Designing a minibinder against single-stranded DNA-binding protein 2

Target, single-stranded DNA-binding protein 2: MYNKVIMIGRLTAKPEMVKTPTDKSVTRATVAVNRRFKGSNGEREADFINVVMWGRLAETLASYGTKGSLISIDGELRTRKYEKDGQTHYITEVLASSFQLLESRAQRAMRENNVSGDLSDLVLEEEELPF

Starting binder: SNFSERDVRLLTKILIEYLEEAIEEAEKKGNKEMVRILRRILRNVKRGRITKRTVRMMRYLERKYGDDDLAVAYGLLVLLYNNKRAQ

The two are predicted to dock like this:
């Protein structure tokens, strides 16, 4: 048995965390993942992938994730079902076992607020590349 | 998180493909800096030498030139680097 998902993309919105009735943290998010090849008009299409995570992962994503955040996700495909109007509905989503936000908090804040800020602080943190 | 040896080989192959395509695009645009740095990253990846320095070189390019293909390559490189540290 083998079920593995690895994806890199951008959050479509600010992640929303909620508590379950048993006081567990859950965050659901949608990640836009560009397709590898451009379409006929020279633009890339994207797939919008639903992701769920629990506990500390859920709290961390909700605290630090923002719309447009570049994120890598490691997890697996999971189905869940719910009943509505006497019918069973199935939803497929990625259950994340880990993720990483690939932008600094400062860079993310600047991009989100459309701030054309002084980038010298970011440059000073990197100083120079030792190649 | 832990990746199997098969997962590492697959992710590395995909990273190499992204890097090779980025090099070709940079050559077409005459971006000598990007070509030079990407070739150095590619060489390190092919040798299995994903170090902190390798990640910094890719992050520099992603921050400076900021297209989505560089972002994917950067993300793959970070995943492989972090997996190696967790071993």
């Amino acid at each position: 048995m083998y079920n593995k998902v690895i994806m890199i993309g951008r959050l479509t919105a600010k992640p929303e965390m909620v508590k379950t009735p048993t006081d567990k943290s859950v965050t659901r998010a949608t990640v836009a993942v560009n397709r590898r090849f451009k379409g006929s008009n020279g633009e890339r299409e994207a797939d919008f992938i639903n992701v769920v995570m629990w506990g500390r992962l859920a709290e961390t994503l909700a605290s630090y994730g923002t719309k447009g955040s570049l994120i890598s996700i490691d997890g697996e495909l999971r189905t869940r079902k719910y009943e509505k109007d006497g019918q069973t509905h199935y939803i497929t989503e990625v259950l994340a076992s880990s993720f990483q936000l690939l932008e600094s908090r400062a860079q993310r804040a600047m991009r989100e607020n459309n701030v054309s800020g002084d980038l010298s602080d970011l440059v000073l943190e990197e100083e120079e590349l030792p190649f | 998180s832990n990746f199997s040896e098969r997962d590492v080989r697959l992710l590395t192959k995909i990273l190499i493909e992204y890097l090779e395509e980025a090099i070709e695009e940079a050559e077409k645009k005459g971006n000598k800096e990007m070509v030079r740095i990407l070739r150095r990253i590619l060489r390190n990846v092919k040798r299995g030498r994903i170090t902190k320095r390798t990640v910094r070189m890719m992050r520099y390019l992603e921050r400076k030139y900021g297209d989505d293909d560089l972002a994917v390559a950067y993300g793959l490189l970070v995943l492989l680097y972090n997996n190696k540290r967790a071993q």

Every structure and ranking here comes from a computed prediction of the interface, and no affinity was measured.

1. M57->I replaced a methionine in the binder's third helix that lay against target F131. The variant ranked about the same as the starting design, which remained the running best. The binder shifted, and the isoleucine only grazed target E128 and P130. Elsewhere, binder R63 gained contact with target Q107 while binder F3 lost contact with target D74, so small gains and losses may have cancelled.

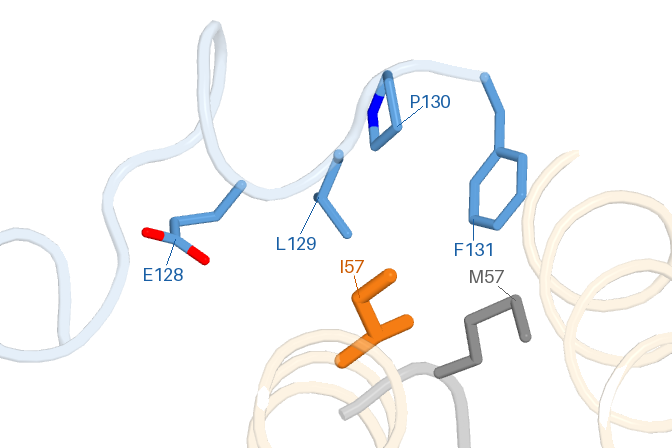
M57->I beside target E128, L129, P130 and F131, with the old side chain gray, the new one orange and target residues blue. The close-ups each come from a single predicted structure, whose polar contacts are dashed; the text goes by what most predictions agree on, which may be fewer bonds.

2. L11->E put a carboxylate in the first helix, where the leucine had rested on target I6. Predicted affinity decreased sharply, and the replacement was dropped. No reliable bound arrangement emerged, so there were no new contacts to read. A likely explanation is that a charged group pays heavily to shed its water against an isoleucine, which offers no polar partner in return.

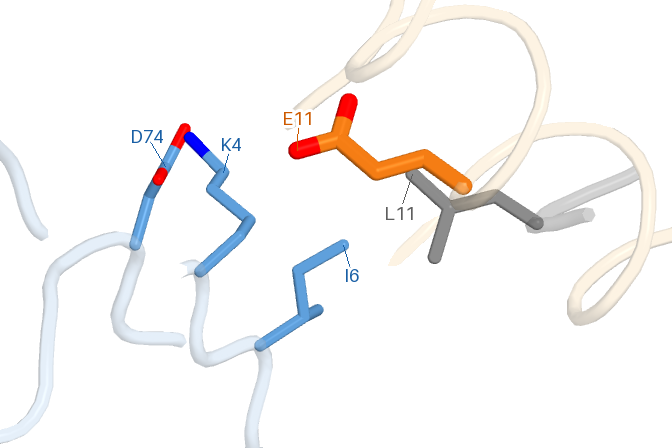
L11->E with target K4, I6 and D74.

3. S4->F introduced an aromatic ring in the binder's N-terminal loop, where the serine had just brushed target Y2. This was predicted to be neutral and was not kept. The ring settled against Y2 in a shifted pose, while binder R63 and D68 gained packing against target Q107 and N34, respectively. The contacts did not explain why these additions brought no benefit.

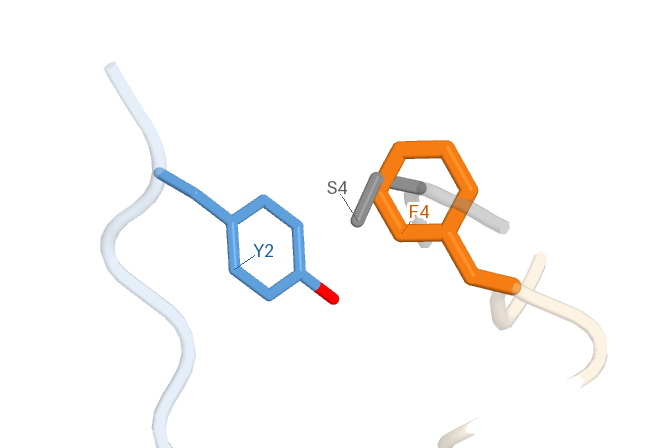
S4->F next to target Y2.

4. F3->Y added a hydroxyl to a ring in the same loop that sat against target K4, I6 and D74. The variant ranked better and became the running best. With some movement of the binder, the tyrosine stayed against I6 and D74 and formed a hydrogen bond to D74. It probably suited this mixed patch because its ring could cover the nonpolar side chain while its hydroxyl served the neighboring carboxylate.

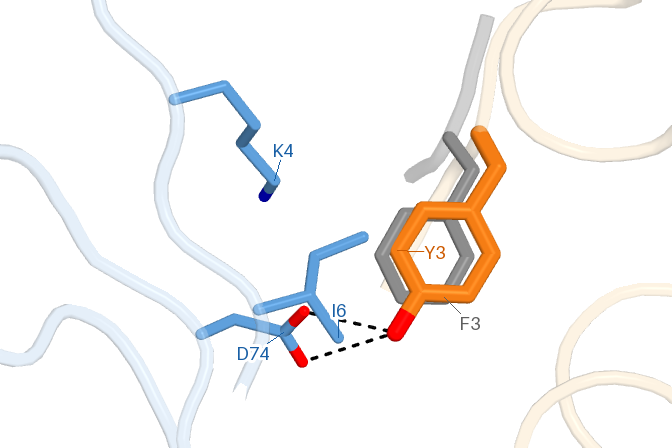
F3->Y among target K4, I6 and D74.

5. E21->Q + A71->L changed a first-helix glutamate that formed a salt bridge with target R36 and a fourth-helix alanine that touched target L70. The pair ranked worse than the running best and was set aside. In the altered pose, the glutamine had lost the salt bridge and only skimmed target F37, while the leucine still met L70. The missing charge, the extra bulk or both could have been responsible.

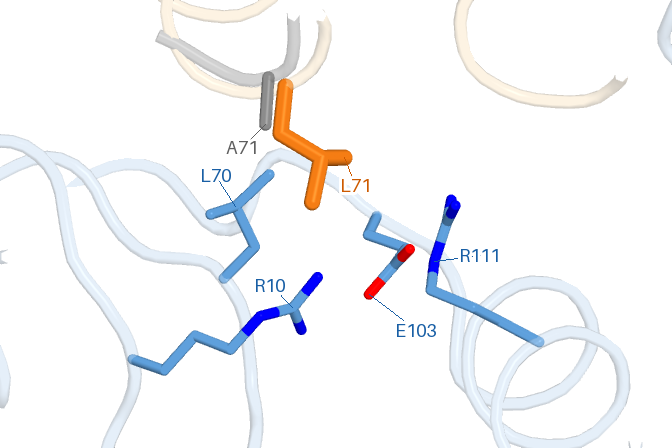
A71->L with target R10, L70, E103 and R111.

6. R56->F removed a third-helix arginine that was paired with target E128. Predicted affinity was essentially unchanged, so the arginine stayed. The phenylalanine leaned on target E127 instead. Either the new packing made up for the salt bridge, or neither contact with this acidic stretch contributed much.

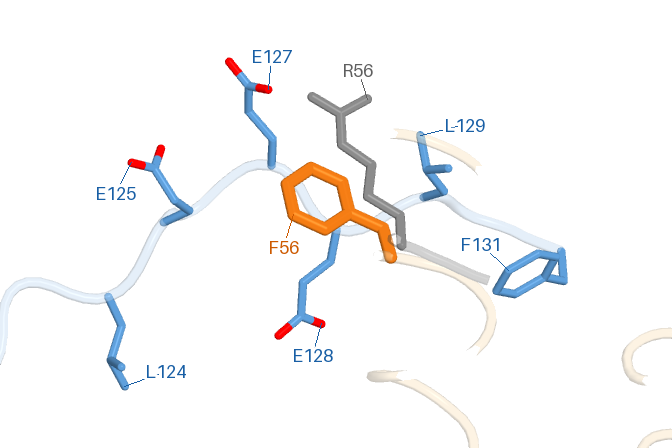
R56->F near target L124, E125, E127, E128, L129 and F131.

7. E17->H exchanged the other first-helix glutamate that formed a salt bridge with target R36. The replacement was predicted to be strongly deleterious and was discarded. Histidine lay against R36 and hydrogen-bonded to it, but the binder moved and its E21 lost its own salt bridge to that arginine. A mostly neutral ring was apparently a poor substitute for a carboxylate here, particularly when the neighboring charge pair went with it.

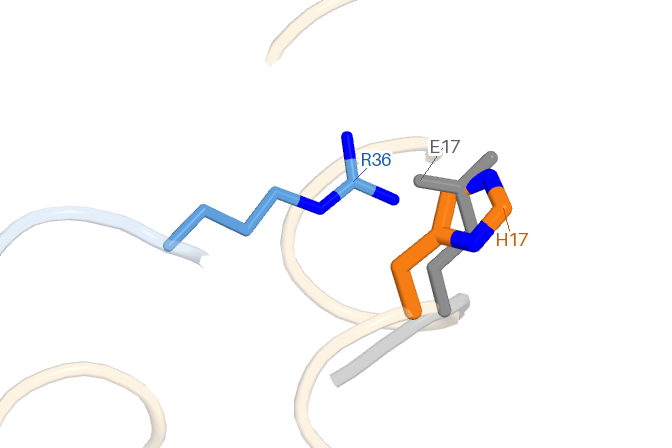
E17->H beside target R36.

8. E62->Y + N82->L altered the third and fourth helices. The glutamate had made only glancing contact with target R10, L70 and Q107, and the asparagine had hydrogen-bonded to target Q100. Predicted affinity increased greatly, and both replacements joined Y3 in the running best. The tyrosine lay against target L70 and E103 and hydrogen-bonded to target R10, E103 and R111, while the leucine met target Q100 and F131. As the pose adjusted, binder K52 also reached F131, and binder R59 packed against target L129 and hydrogen-bonded to the F131 backbone. The tyrosine plausibly filled an underused site while the leucine gave the target's C-terminal phenylalanine a nonpolar neighbor, but their contributions could not be separated.

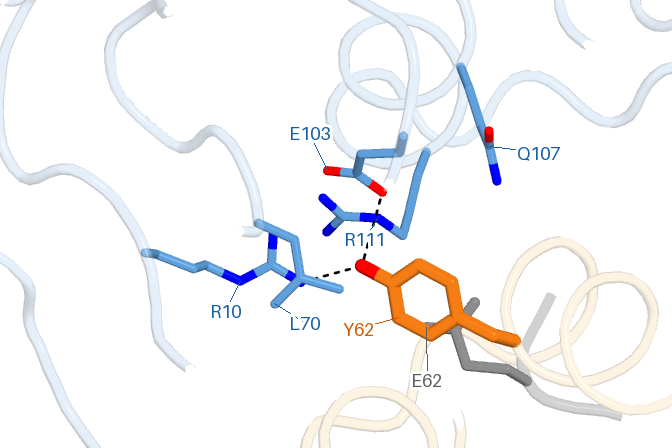
E62->Y among target R10, L70, E103, Q107 and R111.

9. D68->E lengthened a fourth-helix acid that made a salt bridge with target R10 and a hydrogen bond with target N34. The variant ranked level with the running best, which kept its aspartate. Glutamate preserved the salt bridge but gave up the hydrogen bond, suggesting that the charge mattered more than the link to N34.

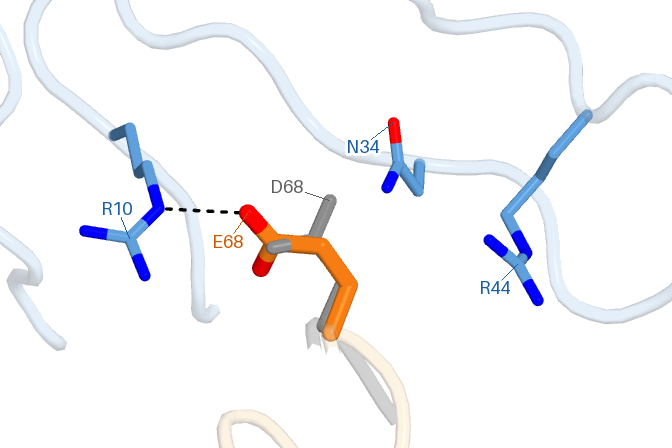
D68->E with target R10, N34 and R44.

10. R63->L replaced a third-helix arginine that lay against target Q107 and L122 and formed salt bridges with target E125 and E126. This was predicted to be beneficial and was carried into the running best. Leucine retained the contacts with Q107 and L122, and binder R59 took over the pairing with E126. Position 63 seemed chiefly to need packing, which a less flexible, nonpolar side chain could supply while a neighbor provided the charge.

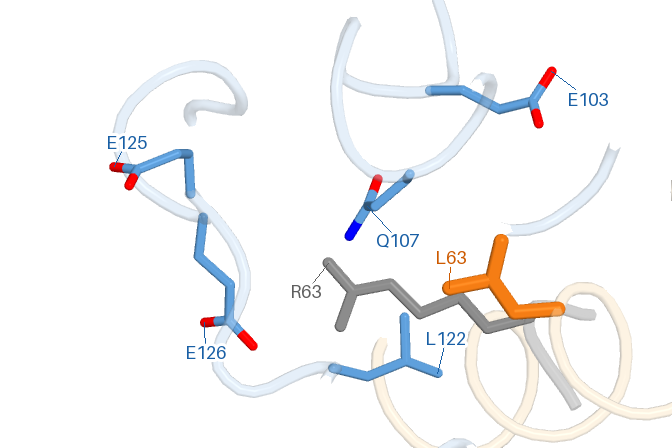
R63->L with target E103, Q107, L122, E125 and E126.

11. K64->A + D68->N shortened a third-helix lysine resting on target L119 and neutralized the aspartate that engaged target R10 and N34. The variant ranked far worse and was not adopted. Alanine still touched L119, but asparagine held R10 by a hydrogen bond alone. Binder K52 and R59 lost their hold on target F131, and R59 also parted from target E126. New contacts from binder E21 to target R44, and from binder K52 and V55 to target L129, evidently did not compensate. Losing the charge at 68 would fit the earlier tolerance of glutamate, although the lysine replacement may also have contributed.

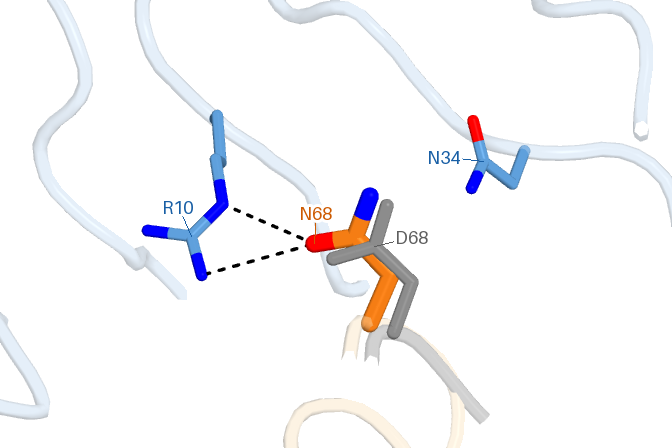
D68->N beside target R10 and N34.

12. L11->S put a small polar residue in place of the first-helix leucine that covered target I6. Predicted affinity decreased, and leucine was retained. Serine hardly reached I6, and binder Y3 lost both its packing and its hydrogen bond with target D74, although the backbone of binder N2 gained a hydrogen bond to target K4 and binder S4 gained one to target Y2. Together with the glutamate result, this pointed to a need for nonpolar bulk at position 11.

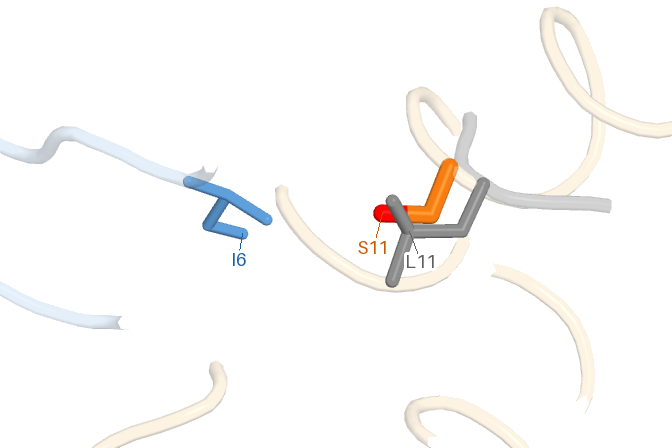
L11->S next to target I6.

13. L63->D placed a short acid where the recently adopted leucine contacted target Q107 and L122. A large drop in predicted affinity followed, leaving the running best as it was. The aspartate made only faint contact with target S104 and R105, the pose moved, and binder K52 and R59 lost their contacts with the target's tail at L129 and F131. Both arginine and leucine had offered a hydrocarbon surface to L122. Aspartate has little of that, and it may also have been repelled by target E125 and E126.

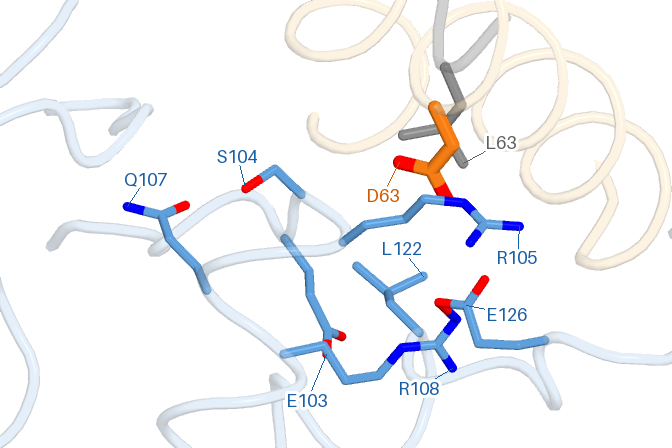
L63->D with target S104, R105, Q107, L122 and E126.

14. G75->W installed a tryptophan in the fourth helix, where glycine had only lightly touched target I8 and L102. It ranked far worse and was dropped. The prediction gave no dependable pose for the complex. Glycine probably allowed the helix to lie close to the target, so its sparse contacts need not have meant there was room for a large ring.

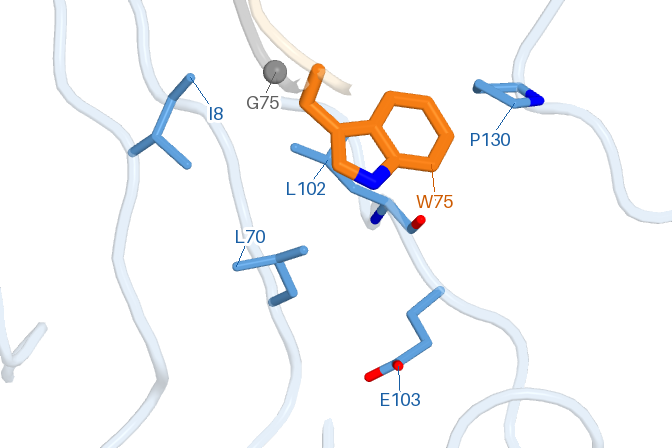
G75->W with target I8, L70, L102, E103 and P130.

15. E21->D shortened one of the first-helix acids paired with target R36. The effect was predicted to be neutral, and glutamate remained in the running best. Aspartate formed the same salt bridge, presumably because the long, flexible arginine could accommodate either reach.

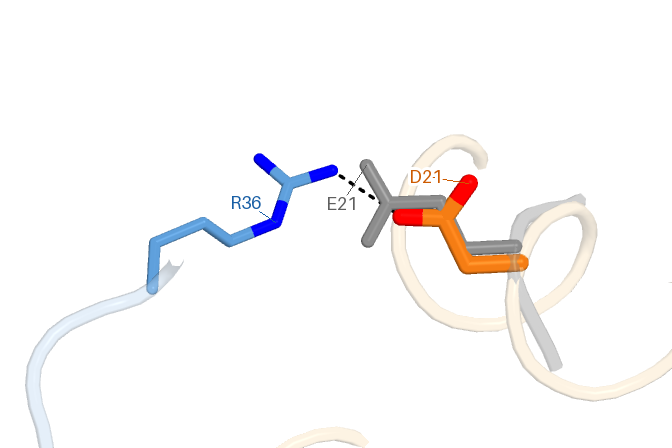
E21->D beside target R36.

16. A71->M extended the fourth-helix alanine that sat against target L70. This variant ranked worse, so alanine stayed. Methionine touched target N34 as well as L70, and binder Y74 also gained contact with L70, but binder D68 lost its salt bridge with target R10. The larger side chain may have bought its extra packing by disturbing a more valuable charge pair.

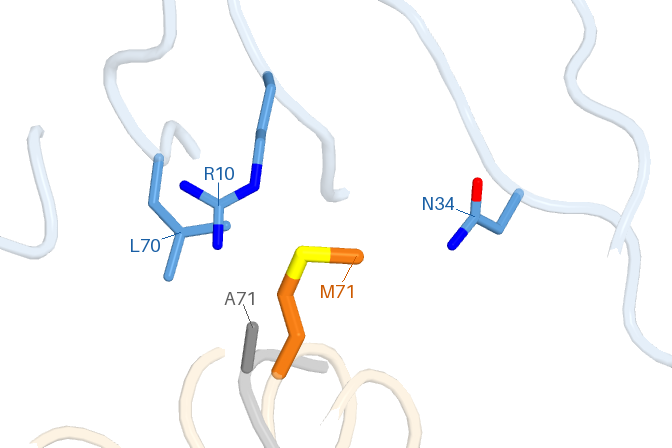
A71->M among target R10, N34 and L70.

17. E17->I + A71->L replaced a glutamate paired with target R36 and, again, the alanine against target L70. Predicted affinity fell steeply, and neither replacement was kept. Isoleucine scarcely met R36, while leucine stayed on L70, joined there by binder Y74. Binder R59 lost its contacts with target E126 and L129, and binder D68 lost its hydrogen bond to target N34. Earlier single replacements suggested that removing the acid at 17 and enlarging 71 could each be costly, but this pair did not reveal their shares.

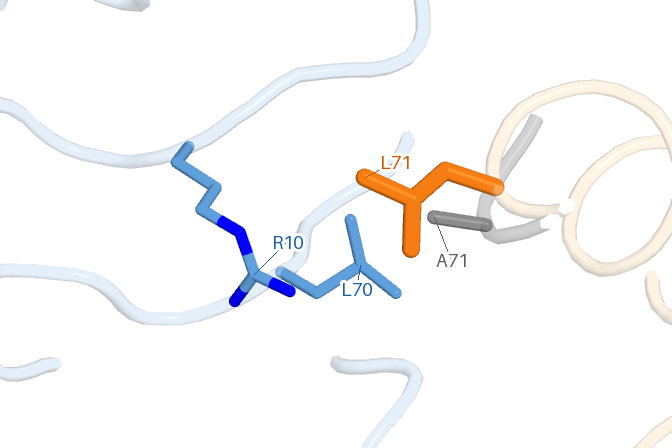
A71->L beside target R10 and L70.

The best design overall carried F3->Y + E62->Y + R63->L + N82->L. It ranked far better than the starting binder, and its interface was predicted with confidence.

Final binder: SNYSERDVRLLTKILIEYLEEAIEEAEKKGNKEMVRILRRILRNVKRGRITKRTVRMMRYLYLKYGDDDLAVAYGLLVLLYLNKRAQ

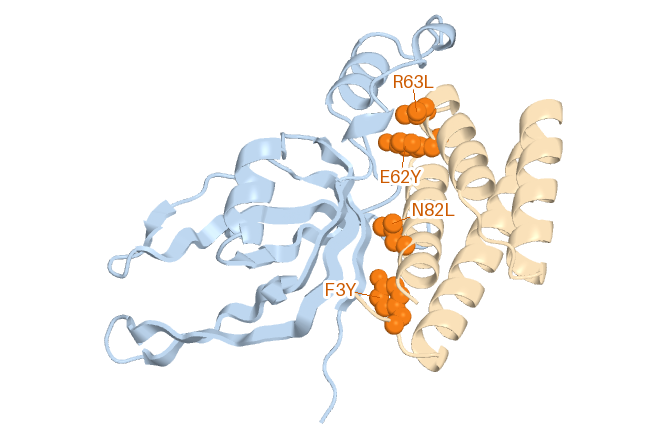
The whole final complex, with the target pale blue, the binder pale orange and the side chains that differ from the start as orange spheres.

For this target, the predictions favored nonpolar side chains of suitable size over its hydrophobic residues: binder L11 on target I6, binder L63 on target L122 and the adjacent Q107, and a small residue at binder position 71 against target L70. Tyrosine was favored where nonpolar surface lay beside hydrogen-bonding partners, as with binder Y3 at target I6 and D74. The largest predicted gain came jointly from binder Y62, among target R10, L70, E103 and R111, and binder L82, against target Q100 and F131. Binder Y74, L76, V78, L79 and Y81 completed the modelled fourth-helix face, and binder K52 and R59 held the target's tail, though none of these was varied.

The predictions also favored acids opposite the target's arginines, with binder positions 17 and 21 facing R36 and position 68 facing R10. Either aspartate or glutamate served at 21 and 68, whereas every variant that removed one of these charges ranked lower, although only position 17 was neutralized on its own. The other things to avoid were a polar or charged residue at 11, aspartate at 63, added bulk at 71 and a large ring at 75.